Mutating a minibinder against a GspH domain-containing protein

The target is the general secretion pathway GspH domain-containing protein from Candidatus Falkowbacteria.

Target sequence: MAVITIPALRHYEPSIKLKAESRQLVSDLRYAQQLTVTEQKTHYVEIDLIGKRYLVVKQENPSSPLKTVGLTEGINWQSVTGFDNNRVVFNSYGAVSQAGQIIIVNDQGNTYTINVKPSGYVQLQQ

Starting binder: SDYDEVRRQLILALFKIGYEGDDDENGDEYQEAVAKAIQIIKDYLNDPDKIDEAEEKIKEVLGDLYNDELRELFELLKRIAAQ

In silico complex, binder last:
Amino acid sequence: MAVITIPALRHYEPSIKLKAESRQLVSDLRYAQQLTVTEQKTHYVEIDLIGKRYLVVKQENPSSPLKTVGLTEGINWQSVTGFDNNRVVFNSYGAVSQAGQIIIVNDQGNTYTINVKPSGYVQLQQ
Amino acid sequence: SDYDEVRRQLILALFKIGYEGDDDENGDEYQEAVAKAIQIIKDYLNDPDKIDEAEEKIKEVLGDLYNDELRELFELLKRIAAQ
């Protein structure tokens, strides 16, 4: 029994994983934003550089994160700037206390940039 | 209150419009228009007497981005304010 791999597909696999992980983070940022507006309670997304993960957290119950998402092997944080304690914190209008940027990178050096605007908009950019 | 809840739903509907621009070359224009609309909600909709003025201003800043969901939420807001 033989497994046939297509070399071009193997070359694109890290790029596909990076895009999927980046879109998942964008979705989870918007989830935290939506929860903050609907519940009128602060939620944030914490980027854990050392743990290679991020957490969706309701501020009043920080010991029980709503989500914990680990980065896939070969994907790492390149930089997180603009956010105190690496937390993207939403307010009751869906804006953020601090605007900033998250850059995710794979082993091939490809990146995705997630910009969080002062209004709370989350923009994904390659 | 019901009024505050509908106002929050307006904010969420506006964010959805902004996110529709994520795959558009003009996505920054979507974000700017929506940011202005949310500021109008913040500045005007604590006062129920200003609902019509707020809606007019939001239609102006959104242009073709103004949609049926926003219209329905403003109609509901007006009904609640009339009670």

All structures and binding effects here are inferred by computation, not measured.

1. Q: Is predicted binding gained or reduced with L to A at position 12 and Y to N at position 19? A: Greatly reduced, so the starting binder remains the template, the best design so far. In its helix 1, L12 rests against target Q34 and V37, while Y19 lies against target R30 and Y121 and hydrogen-bonds to Q33. The variant cannot be placed reliably on the target. Shrinking both side chains probably removes too much contact surface.

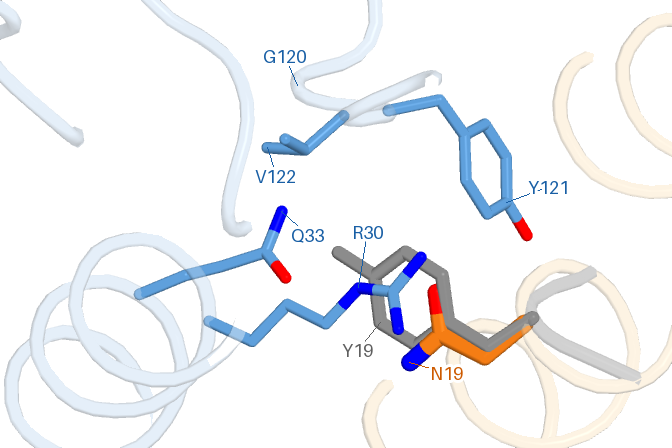
Y to N at position 19, overlaid on the template's pose, with the old side chain gray, the new one orange and target R30, Q33 and Y121 blue. Dashes in these pictures mark polar contacts in a single prediction; the discussion ignores those that don't recur across predictions.

2. Q: Do F to L at position 15 and D to E at position 28 compromise binding? A: No, they are predicted to strengthen it, and both enter the template. In helix 1, L15 keeps the contact with target Q33, loses target G94 and adds a backbone hydrogen bond to target Y121. In helix 2, E28 only grazes target K117 and Q123, where D28 hydrogen-bonded to Q123. Leucine may fit better than the bulkier ring, though neither mutation is tested alone.

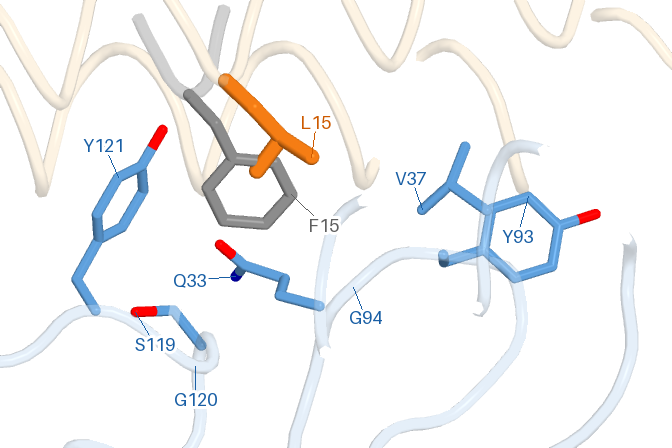
F to L at position 15, near target Q33, V37, G94 and Y121.

3. Q: How does a variant with Y to I at position 30 and L to E at position 76 compare with the template? A: It outperforms the template in predicted affinity and replaces it. These positions, in helices 2 and 4, make no lasting contact with the target before or after, so the contacts do not explain the gain.

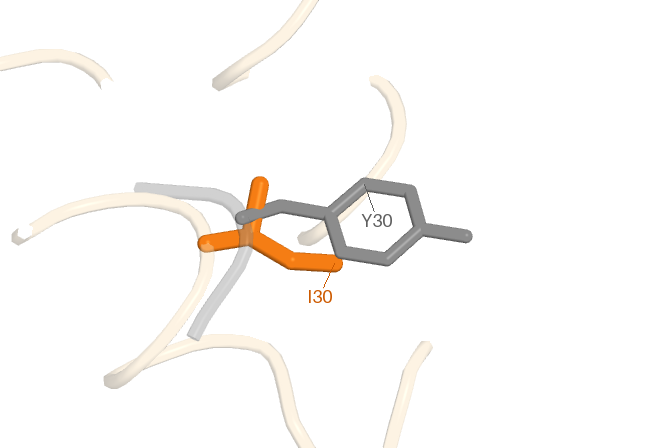
Y to I at position 30, with no target residue close enough to draw.

4. Q: Would L to Q at position 12 with A to E at position 35 be a step backward? A: Yes, modelled binding worsens sharply, and the template stays. Binder Q12 keeps target V37 but loses Q34. In helix 2, E35 presses on target K117 and Y121, where alanine only brushed S119. The binder shifts, gaining hydrogen bonds through R7 and R8 but pulling I11 off target V37 and I38 off target Y93. The new polar contacts apparently cannot repay the lost nonpolar packing.

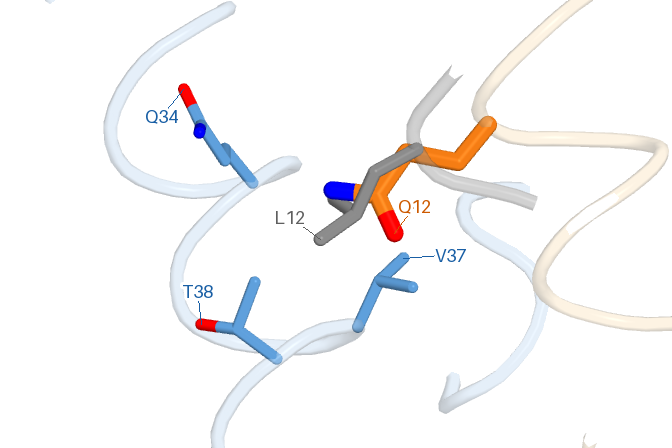
L to Q at position 12, beside target Q34, V37 and T38.

5. Q: Is binding gained or reduced with Y to W at position 19 and Y to E at position 44? A: Reduced, by prediction, and neither is kept. Binder W19 preserves tyrosine's packing against target R30 and Q34 and its hydrogen bond to Q33, and also reaches Y121. Position 44, in helix 2, has no steady target partner either way. The contacts leave the decline unexplained, and either mutation could be responsible.

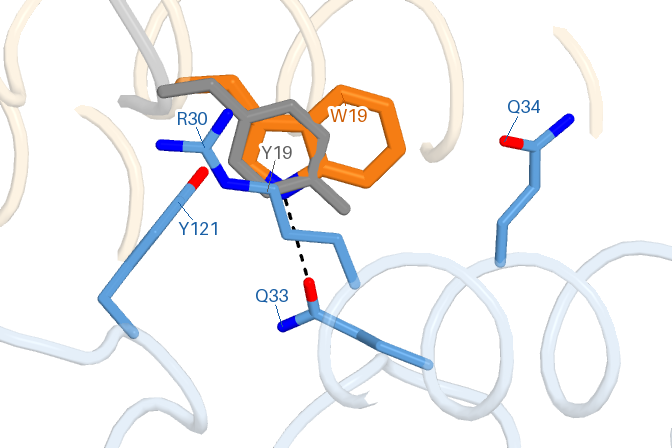
Y to W at position 19, among target R30, Q33, Q34 and Y121.

6. Q: Do L to Q at position 15 and K to R at position 42 compromise binding? A: Yes, computed binding is badly compromised, and both are dropped. Binder Q15 still meets target Q33, and R42, in helix 2, still meets target Y93. Binder Y19 trades target Q34 for Y121. These similar contacts explain little, but burying a polar amide in place of leucine may be costly.

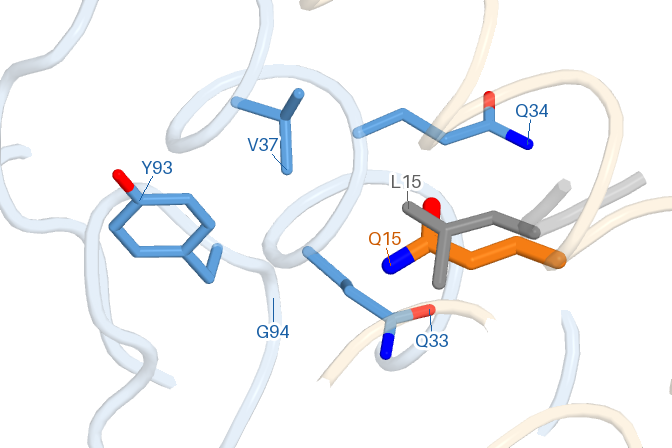
L to Q at position 15, near target Q33, V37 and Y93.

7. Q: How does E to K at position 5 compare with the template in affinity? A: It is predicted to do better and is carried forward. Neither side chain at this helix 1 position holds on to the target, but nearby binder R8 gains a hydrogen bond to the backbone of target T38. The charge reversal may help indirectly, by changing where R8 settles.

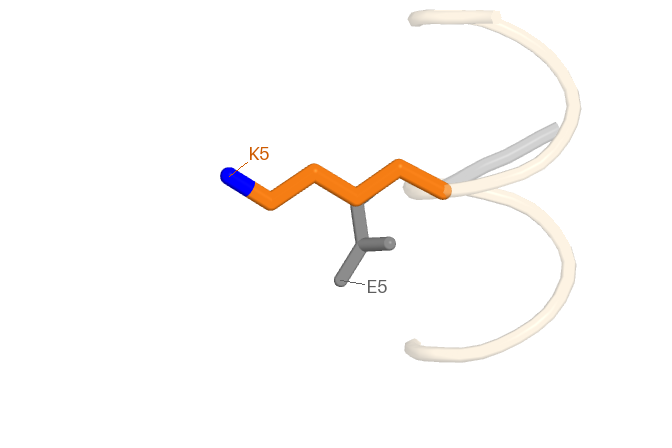
E to K at position 5, with no target residue within drawing range.

8. Q: Would I to A at position 11 with K to R at position 42 set this binder back? A: Yes, predicted binding is far worse, so the template stands. In helix 1, I11 covers target V37 and Y93, whereas alanine scarcely reaches V37. Binder R42 keeps target Y93 and adds a hydrogen bond to S92, but the pose shifts and binder R8 loses target T38 and Q40. Losing isoleucine's bulk is a plausible cause, although R42 also appears in variant 6 and may contribute.

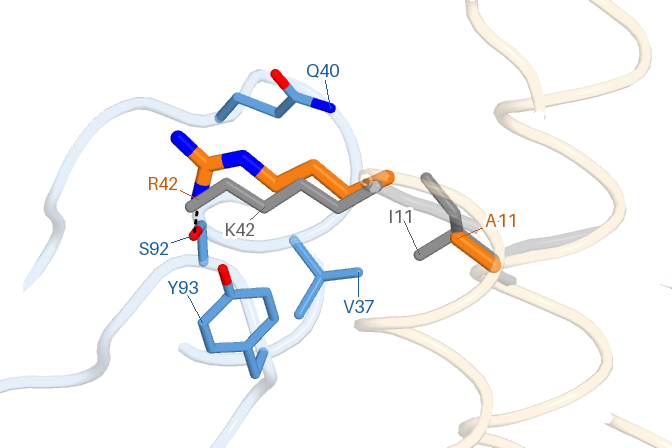
I to A at position 11 and K to R at position 42, with the old binder overlaid on the new pose, near target V37, S92 and Y93.

9. Q: Does binding rise or fall with R to K at position 8 and Y to F at position 19? A: It is predicted to fall steeply, and neither is retained. In helix 1, K8 still touches target Q40 but lacks arginine's hydrogen bond to the T38 backbone. Binder F19, having no hydroxyl, keeps target R30 but loses the Q33 hydrogen bond and the Q34 contact. Each conservative-looking mutation thus removes a hydrogen bond, and either loss may matter.

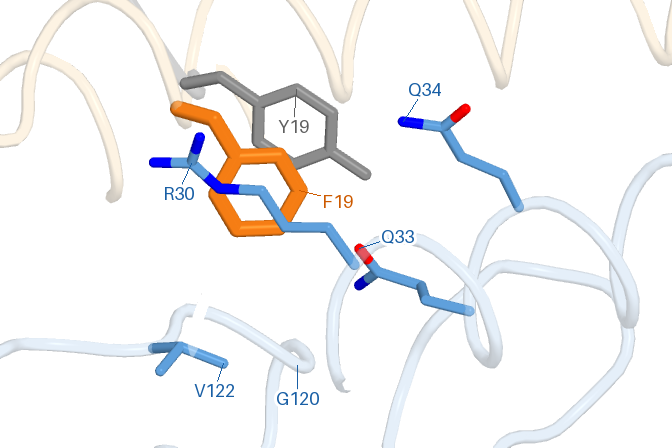
Y to F at position 19, beside target R30, Q33 and Q34.

10. Q: Is binding compromised by I to E at position 38 and K to M at position 42? A: Yes, severely in the prediction, and the template is unchanged. Both original helix 2 residues lean on target Y93, and the variant has no dependable bound arrangement. A carboxylate probably suits that aromatic ring less well than isoleucine does, though methionine's share is unknown.

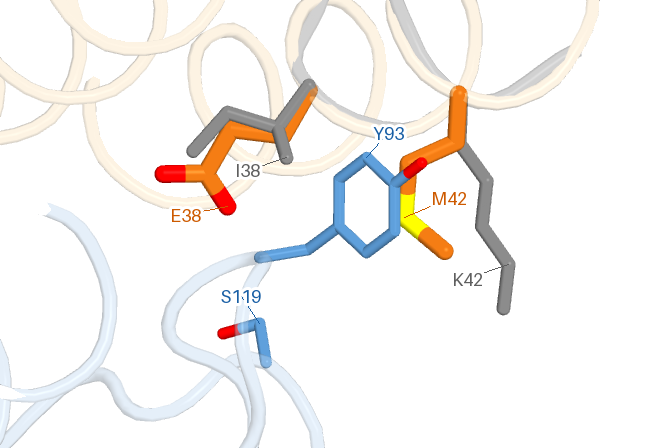
I to E at position 38 and K to M at position 42, overlaid on the template's pose near target Y93 and S119.

11. Q: How does a variant with D to E at position 23 and A to V at position 35 measure up? A: It beats the template in computed affinity and takes its place. In helix 1, D23 hardly reaches target R23, while glutamate, one carbon longer, forms a salt bridge with it. Binder V35, like alanine, only skims target S119. Backbone hydrogen bonds also form from binder L15 to target Y121, as seen in variant 2, and from binder Y19 to target R30. The salt bridge is a likely contributor, but is not tested alone.

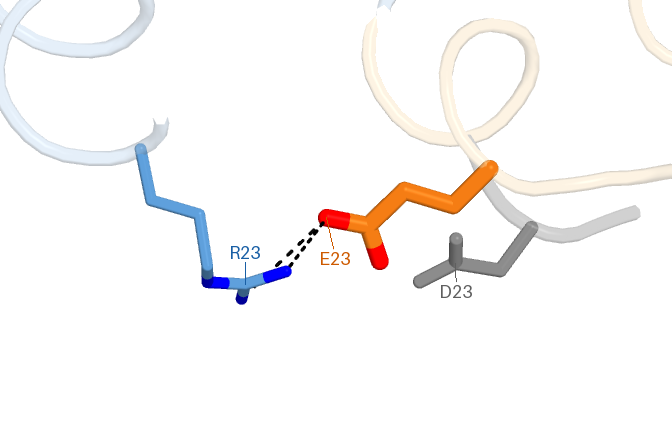
D to E at binder position 23, beside target R23.

12. Q: Would R to I at position 8 with V to L at position 35 be a step backward? A: Yes, a large one in modelled binding, and both are discarded. Binder I8 touches target V37 and Q40, but its side chain cannot hydrogen-bond to T38. Binder L35 fills out against target S119 and Y121, while binder L15 and Y19 lose their backbone hydrogen bonds. The added nonpolar contact seems a poor exchange for those bonds.

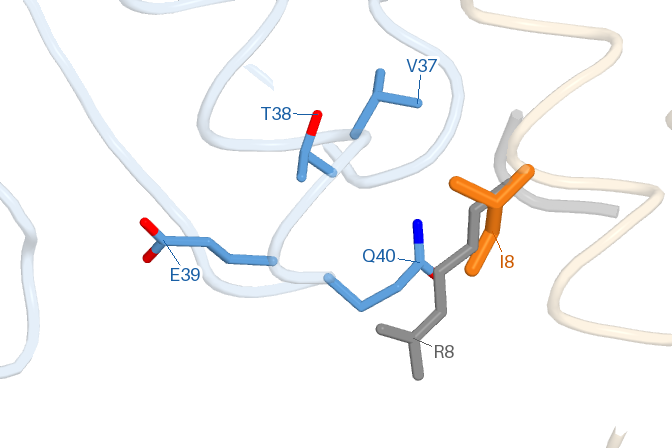
R to I at position 8, near target V37, T38 and Q40.

13. Q: Is binding gained or reduced with L to M at position 14? A: Predicted binding is greatly reduced, so leucine stays. In helix 1, L14 only brushes target Y121, and methionine makes no lasting contact. Yet the binder shifts, losing the backbone hydrogen bonds of L15 and Y19 and the contact of D22 with target V122. Leucine may support the binder's own packing and so position its neighbours.

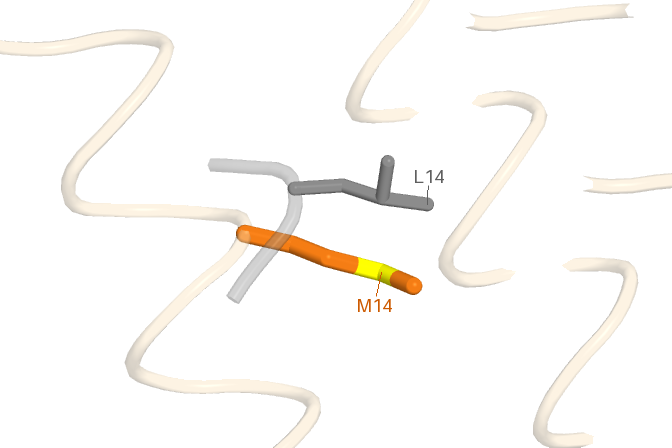
L to M at position 14, with no target residue near enough to show.

14. Q: Do I to V at position 11 and L to K at position 12 compromise binding? A: Yes, it is expected to suffer heavily, and neither is adopted. The shorter binder V11 keeps target V37 but loses Y93, and binder K12 meets target T38 instead of Q34. The pose moves, and binder R8 lets go of target T38 and Q40. As in variants 4 and 8, this stretch appears to need its larger nonpolar side chains.

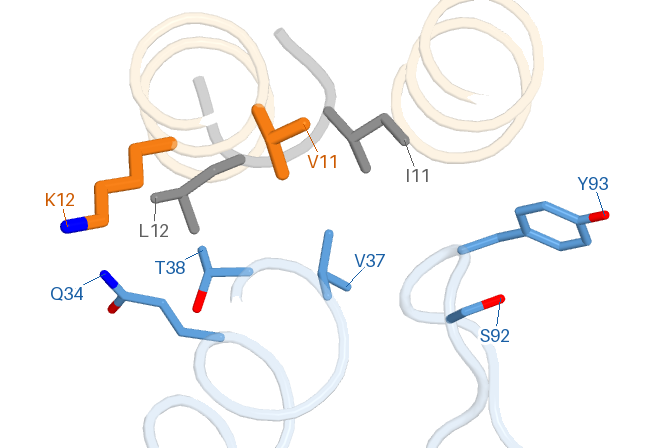
I to V at position 11 and L to K at position 12, near target Q34, V37, T38 and Y93.

15. Q: How does Y to Q at position 19 compare with the template? A: It falls far short in predicted affinity, and tyrosine stays. Binder Y19 lies against target R30, Q34 and Y121 and hydrogen-bonds to R30, Q33 and Q34. Glutamine retains only the R30 packing, and binder L15, D22 and Q31 also lose contacts. This single mutation suggests that a polar group cannot serve here without the ring's reach and surface.

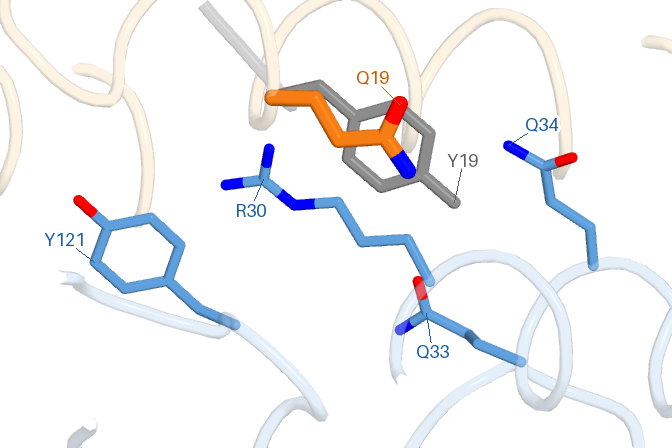
Y to Q at position 19, among target R30, Q33, Q34 and Y121.

16. Q: Would G to F at position 18 be a step backward? A: Yes, computed binding worsens, and glycine is kept. In helix 1, G18 just grazes target Y121, while phenylalanine rests on both S119 and Y121. Neighbouring binder Y19 gains a hydrogen bond to the backbone of target V122 but loses those to R30 and Q33, and binder L15 loses its bond to target Y121. The ring may crowd a spot where the helix needs to lie close.

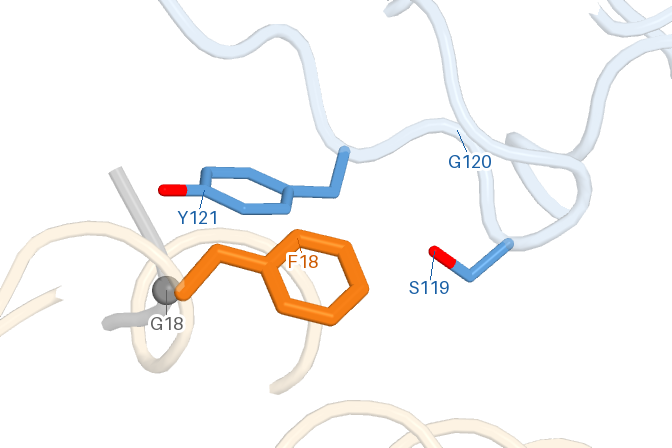
G to F at position 18, beside target S119, G120 and Y121.

The best design is variant 11, predicted to bind far better than the start. It carries K5, L15, E23, E28, I30, V35 and E76.

Final binder: SDYDKVRRQLILALLKIGYEGDEDENGEEIQEAVVKAIQIIKDYLNDPDKIDEAEEKIKEVLGDLYNDELRELFEELKRIAAQ

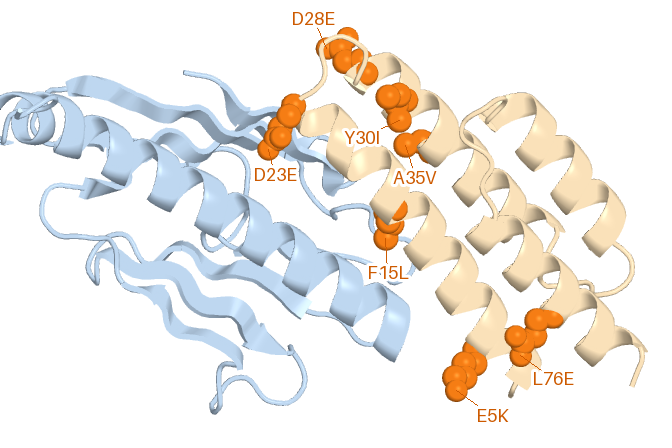
The final complex, with the target pale blue, the binder pale orange and the side chains that differ from the start as orange spheres.

Against this target, the predictions favor a helix with nonpolar I11, L12 and L15 covering target Q33, Q34, V37 and Y93, and tyrosine at position 19 supplying both a ring and hydrogen bonds. Charged binder residues flank them: R8 bonds to the backbone of target T38, while D22 and E23 pair with target R30 and R23. From the binder's second helix, Q31 bonds to target K117, Q31 and V34 meet target Y121, and I38 and K42 lean on target Y93.

The predictions also favor keeping binder L14 and G18, despite their faint contacts, and disfavor glutamine at position 19. With less certainty, because those mutations come in pairs, they argue against shrinking position 11, placing polar side chains at 12, 15 or 38, and replacing binder R8 or K42. Extra contacts tend not to pay when they displace existing packing and hydrogen bonds.